The target is ribose 5-phosphate isomerase B: MIAVASDHGGFDLKQEVMAFLEEKGYEYKDFGCYDKKSVDYPDYARTVADKVLSKEAEFGILICGTGIGISIAANRIPGIRAALCSECFSAQATREHNNANILALGGRTVGPEVAKKIVETFLETPFSQDERHQRRIDGIEGKASGQQ

The starting design is an antibody Fv: VH: DVQLQESGPSLVKPSQTLSLTCSVTGDSITNGAWSWIRKFPGNRLEYMGYVYYNGGTYYNPSLKSRISITRDTSKNQYYLDLNSVTTEDTATYYCANGDLEYWGQGTLVTVSA VL: DIVLTQSPATLSVTPGNSVSLSCRASQSVSIALHWYQQKSHESPRLLIKYADELASGIPSRFRGRGRGTRFRLSINSVETEDFGMYFCQQDLLRPYTFGGGTKLEIK

Predicted structure:
């Protein structure tokens, strides 16, 4: 399952992304926003992060105006590797090298057709399983040394 | 085939620490998230907190600094410590996985002088 | 905290009849509302996740619906094993909370 959320600035792009996910047969859940009362984008980042960390969601997709704020919020949560992508090369590279588990998008900075290609690339690109990349990921997570 | 089982004392005196163990089989506690929930007399349920696969925790603010959830990955167990208990902490305590699909049998803990 | 209000507190039904249970949230919980059954001396059992998805092994006579602040659990043709407590639970915003429960009992 793919966990999807946005703030108001990402709302329109989120609709386009969800239509694409439906068309391609991906299982997804929309965690908002569609009720703007009492909710800030860090709450949406937290909600999607919790689903990814519990392994209920395989991946998350977070959208705000530029994608920057929601990606910063998500990356403050240990175990989350959120990648802000504006083109497919970054989407492919972050999956292959960084094993990113959340994709961040900017609803005001990325058009719908480009966003759909970024999403498809992110979801369909496996992690390389390369030990060099795993070692660097372990360093990001703070567990590289001392483990045998 | 995930199974969870709570163990620990059934009686705790006020001001002491309530300590429980959850033993997990059929899955590794380094996968997903693992929770503690309690049910008070009168059928009120409270989500106490959880530990993520990477060791991070979340605690219900209602328990303030009284709660601690820890784990031992080599034993595939995780633990609840609740400090400074009162009679109001009398409840049935459950361990469960993060999305609450699998629950332990529950253990009644009575706090009484 | 998000308060989940379940109604009615007790619902009496003759087996074979259908019932509907209500859960109302104090603010939107999106689709992050789940339903549990608990019988005497048993652990809670997940029935419905994400408002309308039937959990594994749950009979199709159970159906959930709703989004936002208003949710319902329906049981078509209640069977004798369906009597017990029913709880809704939200996991959109921390702290995660449960409703006060509805007791389903034989009429």
């Amino acid at each position: 399952m793919i966990a999807v959320a946005s703030d108001h600035g990402g709302f329109d792009l989120k609709q386009e992304v969800m239509a694409f996910l439906e068309e391609k047969g991906y299982e997804y859940k929309d965690f908002g926003c569609y009720d703007k009362k009492s909710v800030d984008y860090p709450d949406y980042a937290r909600t999607v992060a919790d689903k990814v960390l519990s392994k209920e969601a395989e991946f998350g997709i977070l959208i705000c105006g530029t994608g920057i704020g929601i990606s910063i919020a998500a990356n403050r949560i240990p175990g989350i590797r959120a990648a802000l992508c504006s083109e497919c090369f970054s989407a492919q590279a972050t999956r292959e090298h960084n094993n990113a588990n959340i994709l961040a998008l900017g609803g005001r900075t990325v058009g719908p057709e480009v966003a759909k290609k970024i999403v498809e690339t992110f979801l369909e690109t496996p992690f390389s399983q390369d030990e060099r990349h795993q070692r660097r990921i372990d360093g990001i997570e703070g567990k590289a040394s001392g483990q045998q | 085939d995930v199974q969870l089982q709570e163990s620990g004392p059934s009686l705790v005196k006020p001001s002491q620490t309530l300590s429980l163990t959850c033993s997990v089989t059929g899955d590794s506690i380094t996968n997903g998230a693992w929770s503690w929930i309690r049910k008070f007399p009168g059928n009120r349920l409270e989500y106490m907190g959880y530990v993520y696969y990477n060791g991070g925790t979340y605690y219900n603010p209602s328990l303030k600094s009284r709660i601690s959830i820890t784990r031992d990955t080599s034993k595939n167990q995780y633990y609840l410590d609740l400090n400074s208990v009162t009679t109001e902490d009398t409840a049935t305590y459950y361990c469960a996985n993060g999305d609450l699909e699998y629950w332990g049998q529950g253990t009644l803990v009575t706090v009484s002088a | 905290d998000i308060v989940l209000t379940q109604s009615p507190a007790t619902l009496s039904v003759t087996p074979g009849n259908s019932v509907s249970l209500s859960c109302r949230a104090s603010q939107s919980v999106s689709i992050a509302l789940h339903w549990y059954q608990q019988k005497s001396h048993e652990s809670p059992r997940l029935l419905i996740k994400y408002a309308d998805e039937l959990a594994s092994g749950i009979p199709s006579r159970f159906r959930g619906r709703g989004r936002g602040t208003r949710f319902r659990l329906s049981i078509n043709s209640v069977e004798t094993e369906d009597f017990g407590m029913y709880f809704c639970q939200q996991d959109l915003l921390r702290p995660y909370t449960f409703g006060g429960g509805t007791k389903l009992e034989i009429k």

The site spans a helical stretch of the target from Asp43 to Ser54, strand residues Lys29 and Asp30, and loops bearing Phe31, Tyr34, Lys55, Glu56 and Pro78. Antibody residues are marked heavy or light and numbered sequentially along each chain; unmarked residues belong to the target. All structures and outcomes here are computed, not measured.

## Heavy G56L/D99A

Heavy Gly56 in CDR-H2 has no steady contact, and heavy Asp99 in CDR-H3 lies near Glu56. What does heavy G56L/D99A do?

Prediction: The variant ranks better and becomes the parent sequence. Heavy Leu56 packs on Pro78, and heavy Ala99 against Glu56. Added nonpolar contact, relief of charge repulsion, or both may help.

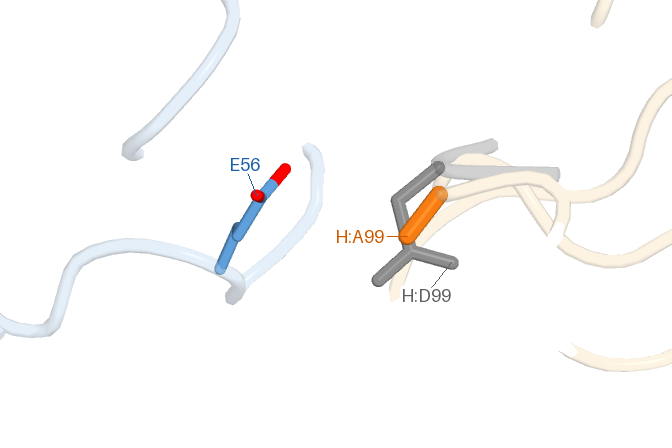
Heavy D99A beside Glu56, with the old side chain gray, the new one orange and the target's residues blue. These views use one predicted model apiece and draw its polar contacts as dashes; only those that persist from model to model count as bonds in the text.

## Light I31T/Y50G

Light Ile31 in CDR-L1 touches Lys29 and hydrogen-bonds through its backbone to Tyr34. Light Tyr50 in CDR-L2 lies against Lys29 and Phe31 and hydrogen-bonds to Glu56. How does light I31T/Y50G fare?

Prediction: It ranks far worse, with no reliable binding arrangement. Shrinking both side chains probably strips away packing around Lys29 and Phe31.

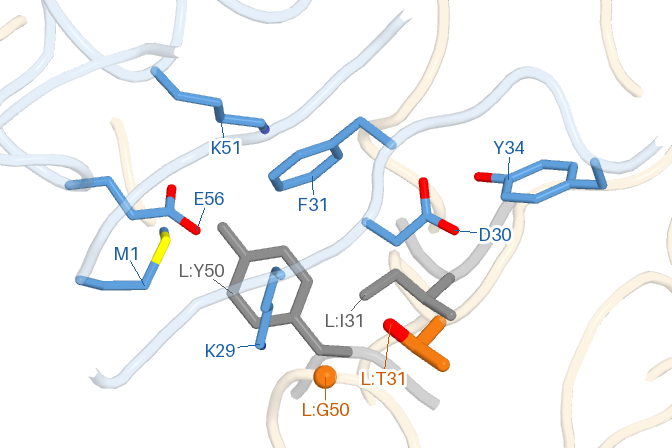
Light I31T/Y50G near Lys29, Phe31, Tyr34 and Glu56.

## Light S28F/Y50F

Light Ser28 in CDR-L1 has no stable partner, while light Tyr50 meets Lys29, Phe31 and Glu56. What follows from light S28F/Y50F?

Prediction: The ranking is about level, and the parent sequence stays. Light Phe28 reaches Tyr34, while light Phe50 touches Met1, Lys29 and Phe31 without bonding to Glu56. The hydroxyl seems dispensable, though the new packing could mask its loss.

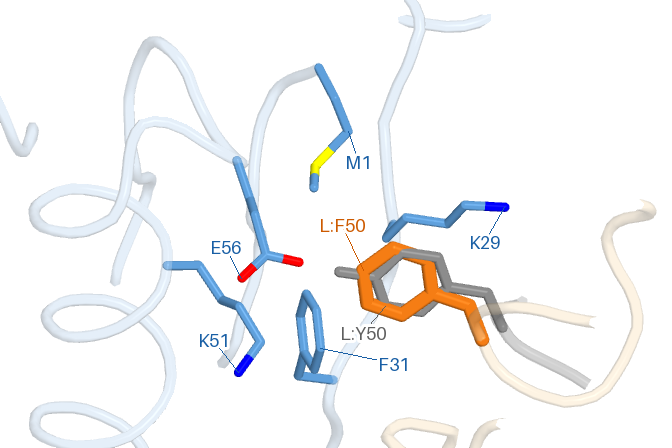
Light Y50F with Met1, Lys29, Phe31, Lys51 and Glu56.

## Light S28W/Y50N

Light Ser28 again starts without a partner, and light Tyr50 against Lys29 and Phe31. What about light S28W/Y50N?

Prediction: Predicted affinity falls sharply, and the model cannot place the antibody with confidence. Asparagine probably cannot replace the ring's broad surface, although the bulky tryptophan may also interfere.

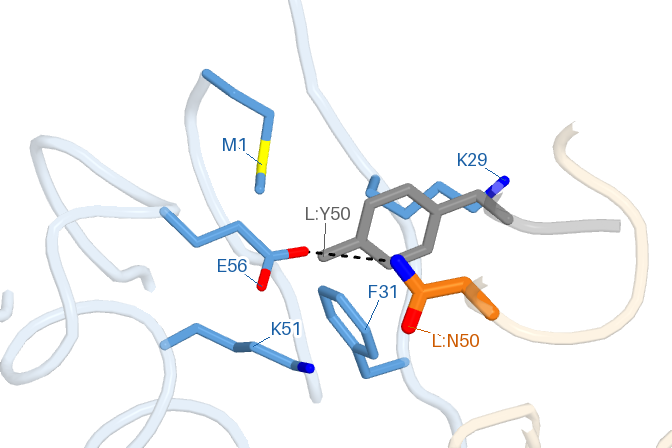
Light Y50N near Lys29, Phe31 and Glu56.

## Heavy G32E/A33P

In CDR-H1, heavy Gly32 grazes Leu53, Ser54 and Lys55, and heavy Ala33 rests on Ser54. Where does heavy G32E/A33P rank?

Prediction: It comes out behind. Heavy Glu32 only brushes Ser54, and heavy Pro33 keeps the alanine's contact. The contacts explain little; losing glycine and adding proline may strain the loop.

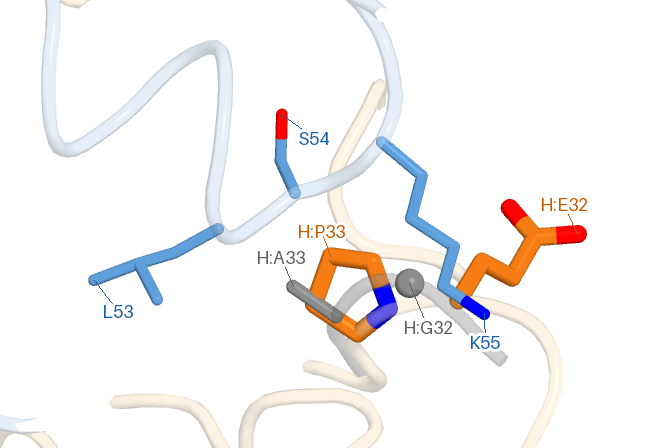
Heavy G32E/A33P beside Leu53, Ser54 and Lys55.

## Heavy N54D, light R94A

Heavy Asn54 in CDR-H2 skims Leu53, Pro78 and Gly79. Light Arg94 in CDR-L3 forms a salt bridge with Asp50 and lies against the like-charged Arg46. What happens with heavy N54D and light R94A?

Prediction: The variant ranks much worse and yields no trustworthy complex. Losing the arginine's reach and charge is a plausible cause, but the added carboxylate could contribute.

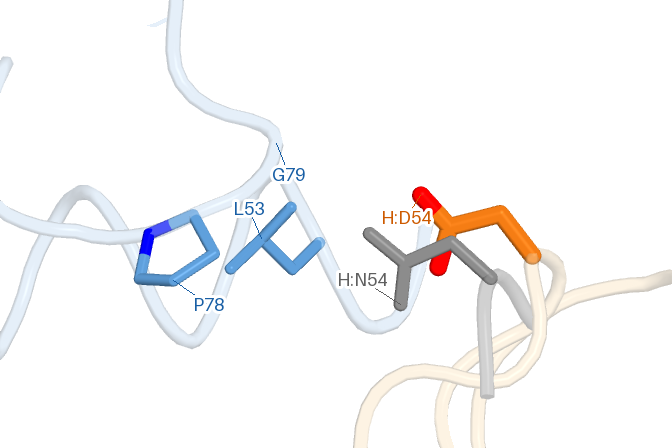
Heavy N54D near Leu53, Pro78 and Gly79.

## Heavy N31E, light L93F

Heavy Asn31 in CDR-H1 just reaches Lys55, and light Leu93 in CDR-L3 contacts Asp43. How do heavy N31E and light L93F compare with the parent sequence?

Prediction: Predicted affinity rises greatly, and both mutations carry forward. Light Phe93 covers Tyr44 as well as Asp43, while heavy Glu31 has no lasting contact. Heavy Asn54 gains a hydrogen bond to the Pro78 backbone and light Tyr50 one to Lys51, though light Ser30 loses its bond to Tyr34. Aromatic packing is the likelier explanation, but neither mutation is tested alone.

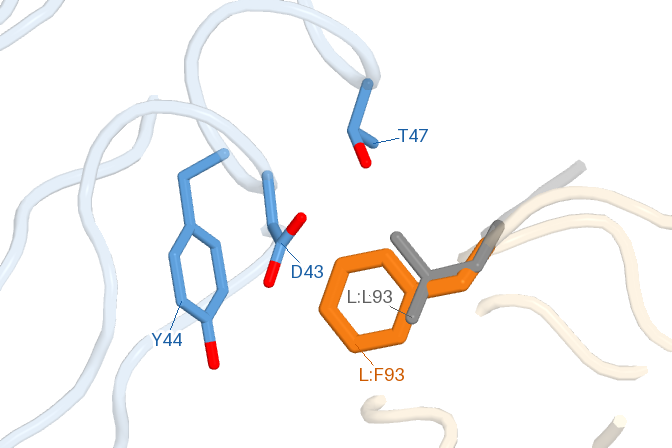
Light L93F with Asp43, Tyr44 and Thr47.

## Light D91Y/L92V

In CDR-L3, light Asp91 forms a salt bridge with Lys51, close to Glu56. Light Leu92 touches Phe31 and bonds through its backbone to Thr47. What is the effect of light D91Y/L92V?

Prediction: The pair is expected to reduce affinity. Light Tyr91 packs and hydrogen-bonds with Lys51 and Glu56, while light Val92 keeps Thr47 but misses Phe31. The new contacts apparently cannot repay the lost salt bridge and packing.

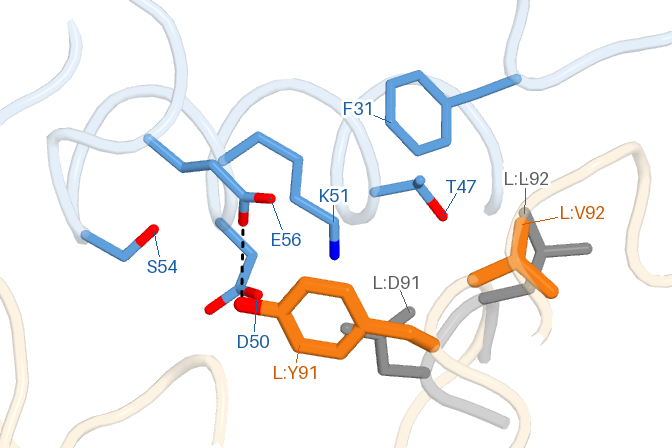
Light D91Y/L92V with Phe31, Thr47, Lys51 and Glu56.

## Heavy N54V, light D91L

Heavy Asn54 bonds to the Pro78 backbone, and light Asp91 pairs with Lys51. How do heavy N54V and light D91L perform?

Prediction: They come out far behind. Heavy Val54 has no steady partner, and light Leu91 holds Lys51 only through its backbone. Heavy Tyr52 also loses Asp50 and Ser54, while heavy Tyr53 gains Pro78, Gly79 and Glu141. Removing these polar links may unsettle the fit.

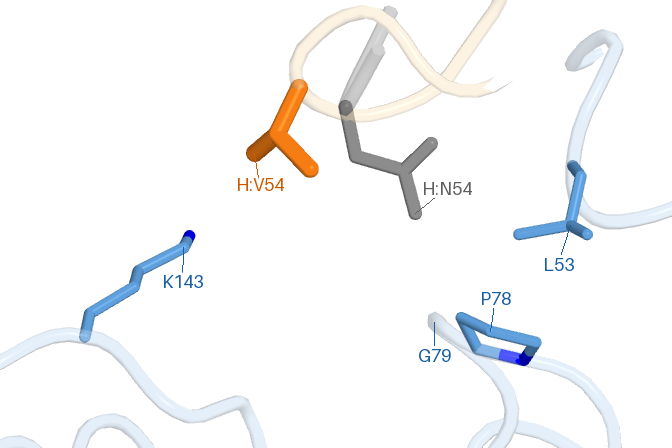
Heavy N54V near Leu53, Pro78, Gly79 and Lys143.

## Light E53R/R94L

Light Glu53 in CDR-L2 makes a salt bridge with Lys29, near Glu27, and light Arg94 lies against Arg46. What comes of light E53R/R94L?

Prediction: The variant ranks far worse, without a dependable docking. An arginine facing Lys29 probably turns attraction into repulsion, and leucine offers no charge to nearby Asp50.

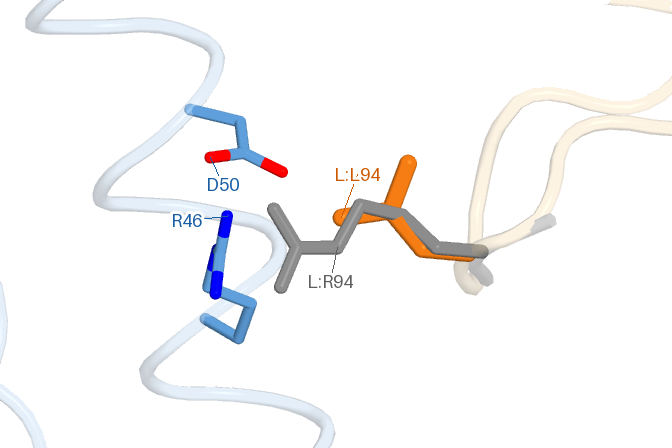
Light R94L near Arg46 and Asp50.

## Heavy L56D, light S30N

Heavy Leu56 rests on Pro78. Light Ser30 in CDR-L1 touches Phe31 and Tyr34 and bonds to the Phe31 backbone. What do heavy L56D and light S30N bring?

Prediction: Predicted affinity falls steeply. Both new residues keep the old partners, so their contacts do not explain the drop. Carboxylate may suit the nonpolar Pro78 poorly; elsewhere, heavy Asn54 loses its bond there and heavy Ala99 leaves Glu56.

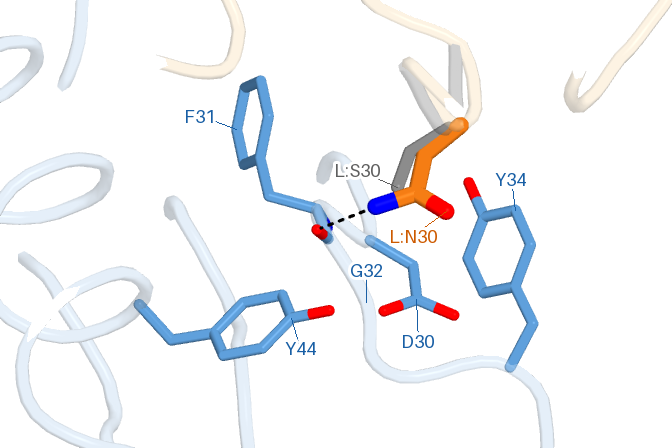
Light S30N with Asp30, Phe31, Gly32, Tyr34 and Tyr44.

## Heavy Y50R/Y52F

In CDR-H2, heavy Tyr50 grazes Asp50. Heavy Tyr52 hydrogen-bonds to Asp50 and packs against it, Leu53 and Ser54. Where does heavy Y50R/Y52F land?

Prediction: It comes out ahead and becomes the parent sequence. Heavy Phe52 retains Leu53 and Ser54, heavy Tyr53 gains Lys55, and light Tyr50 loses its Glu56 bond. Heavy Arg50 only skims Asp50 and Ser54. Positive charge near Asp50 may help, but the contacts leave the cause unclear.

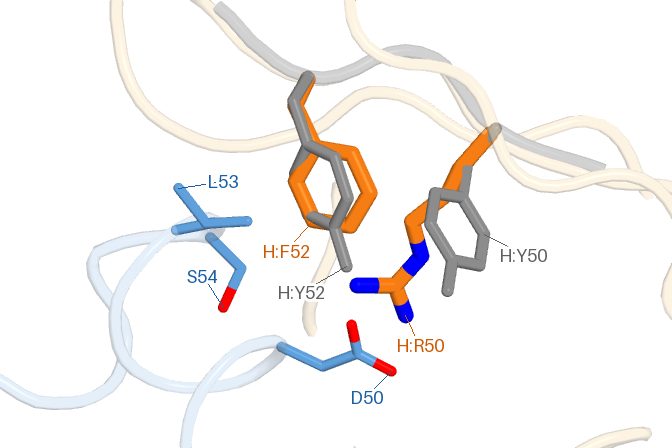
Heavy Y50R/Y52F beside Asp50, Leu53 and Ser54.

## Light F93L/R94E

Light Phe93 covers Asp43 and Tyr44, while light Arg94 contacts Arg46 and pairs with Asp50. What does light F93L/R94E change?

Prediction: It ranks worse. Light Leu93 reaches only Asp43, light Glu94 sits near the like-charged Asp50, and light Tyr96 loses its bond to Asp50. Heavy Arg50 now forms a salt bridge there, which may soften the cost of repulsion and reduced packing.

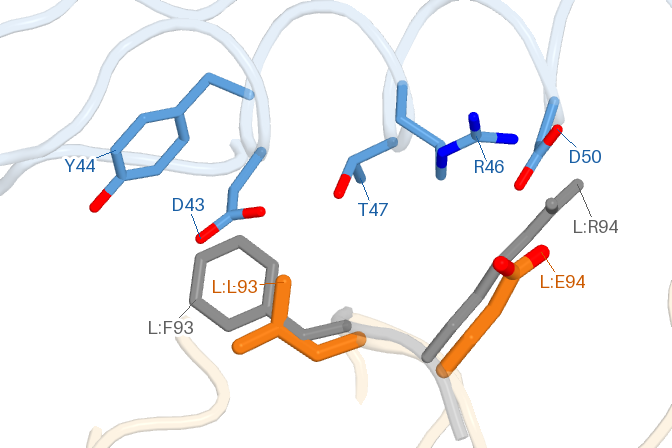
Light F93L/R94E with Asp43, Tyr44, Arg46 and Asp50.

## Heavy A33D/N54H

Heavy Ala33 touches Ser54, and heavy Asn54 bonds to the Pro78 backbone. How does heavy A33D/N54H rank?

Prediction: The variant comes out behind. Heavy Asp33 still meets Ser54, but heavy His54 trades the hydrogen bond for contact with Leu53. That trade, or putting a charge against Ser54, may be unfavorable.

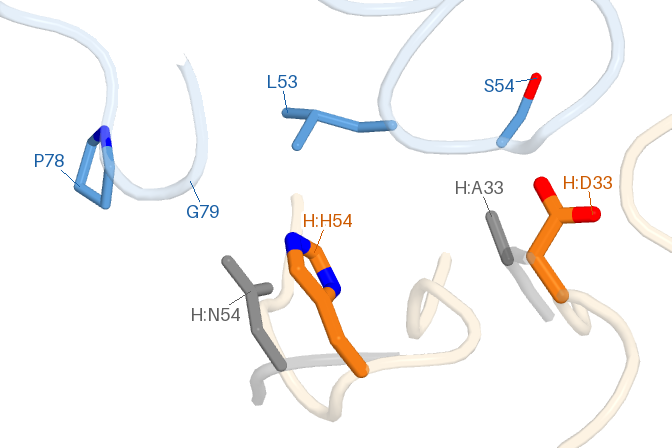
Heavy A33D/N54H with Leu53, Ser54, Pro78 and Gly79.

## Light S30G/Y50P

Light Ser30 engages Phe31 and Tyr34. Light Tyr50 lies against Lys29, Phe31 and Lys51, hydrogen-bonding to the last. What results from light S30G/Y50P?

Prediction: The pair is expected to reduce affinity greatly. Light Gly30 merely brushes Tyr34, and light Pro50 makes just a backbone bond to Lys29. Both give up Phe31, a likely source of the loss.

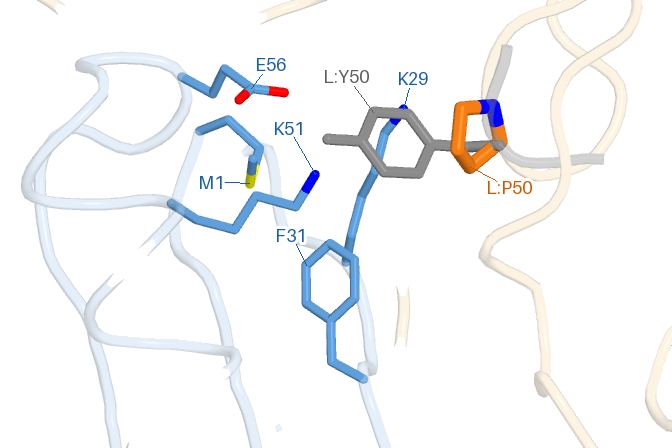
Light Y50P near Lys29, Phe31 and Lys51.

## What the target favors

The best design carries heavy N31E/Y50R/Y52F/G56L/D99A and light L93F. It ranks far better than the start, with a confidently predicted interface.

Its sequence is: VH: DVQLQESGPSLVKPSQTLSLTCSVTGDSITEGAWSWIRKFPGNRLEYMGRVFYNGLTYYNPSLKSRISITRDTSKNQYYLDLNSVTTEDTATYYCANGALEYWGQGTLVTVSA VL: DIVLTQSPATLSVTPGNSVSLSCRASQSVSIALHWYQQKSHESPRLLIKYADELASGIPSRFRGRGRGTRFRLSINSVETEDFGMYFCQQDLFRPYTFGGGTKLEIK

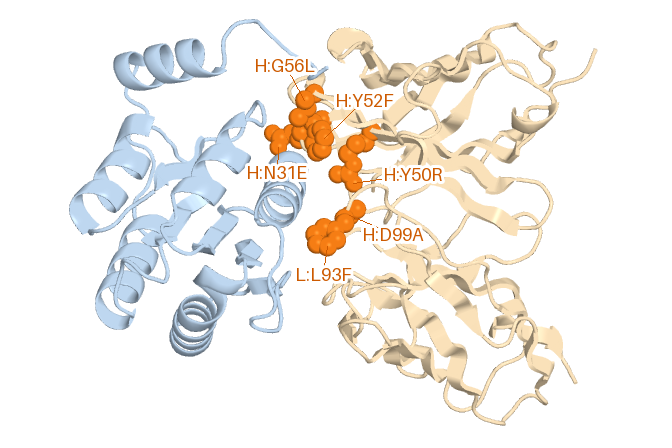
The final complex, with the target pale blue, the binder pale orange and side chains that differ from the start as orange spheres.

Because the mutations come in pairs, each preference is an inference. On the light chain, the predictions favor an aromatic ring at 50 against Lys29 and Phe31, and phenylalanine at 93 against Asp43 and Tyr44. They favor keeping light Ser30, Ile31 and Leu92 around the Lys29 to Tyr34 stretch, along with complementary charges: light Glu53 for Lys29, light Asp91 for Lys51 and light Arg94 for Asp50.

On the heavy chain, they favor arginine at 50 together with phenylalanine at 52, near Asp50 and Leu53. Small residues suit heavy 32 and 33, asparagine at 54 bonds to the Pro78 backbone, leucine at 56 covers that proline, and alanine at 99 avoids repelling Glu56.

The predictions disfavor losing the ring at light 50, removing or reversing the paired charges, and placing aspartate against Ser54 or Pro78.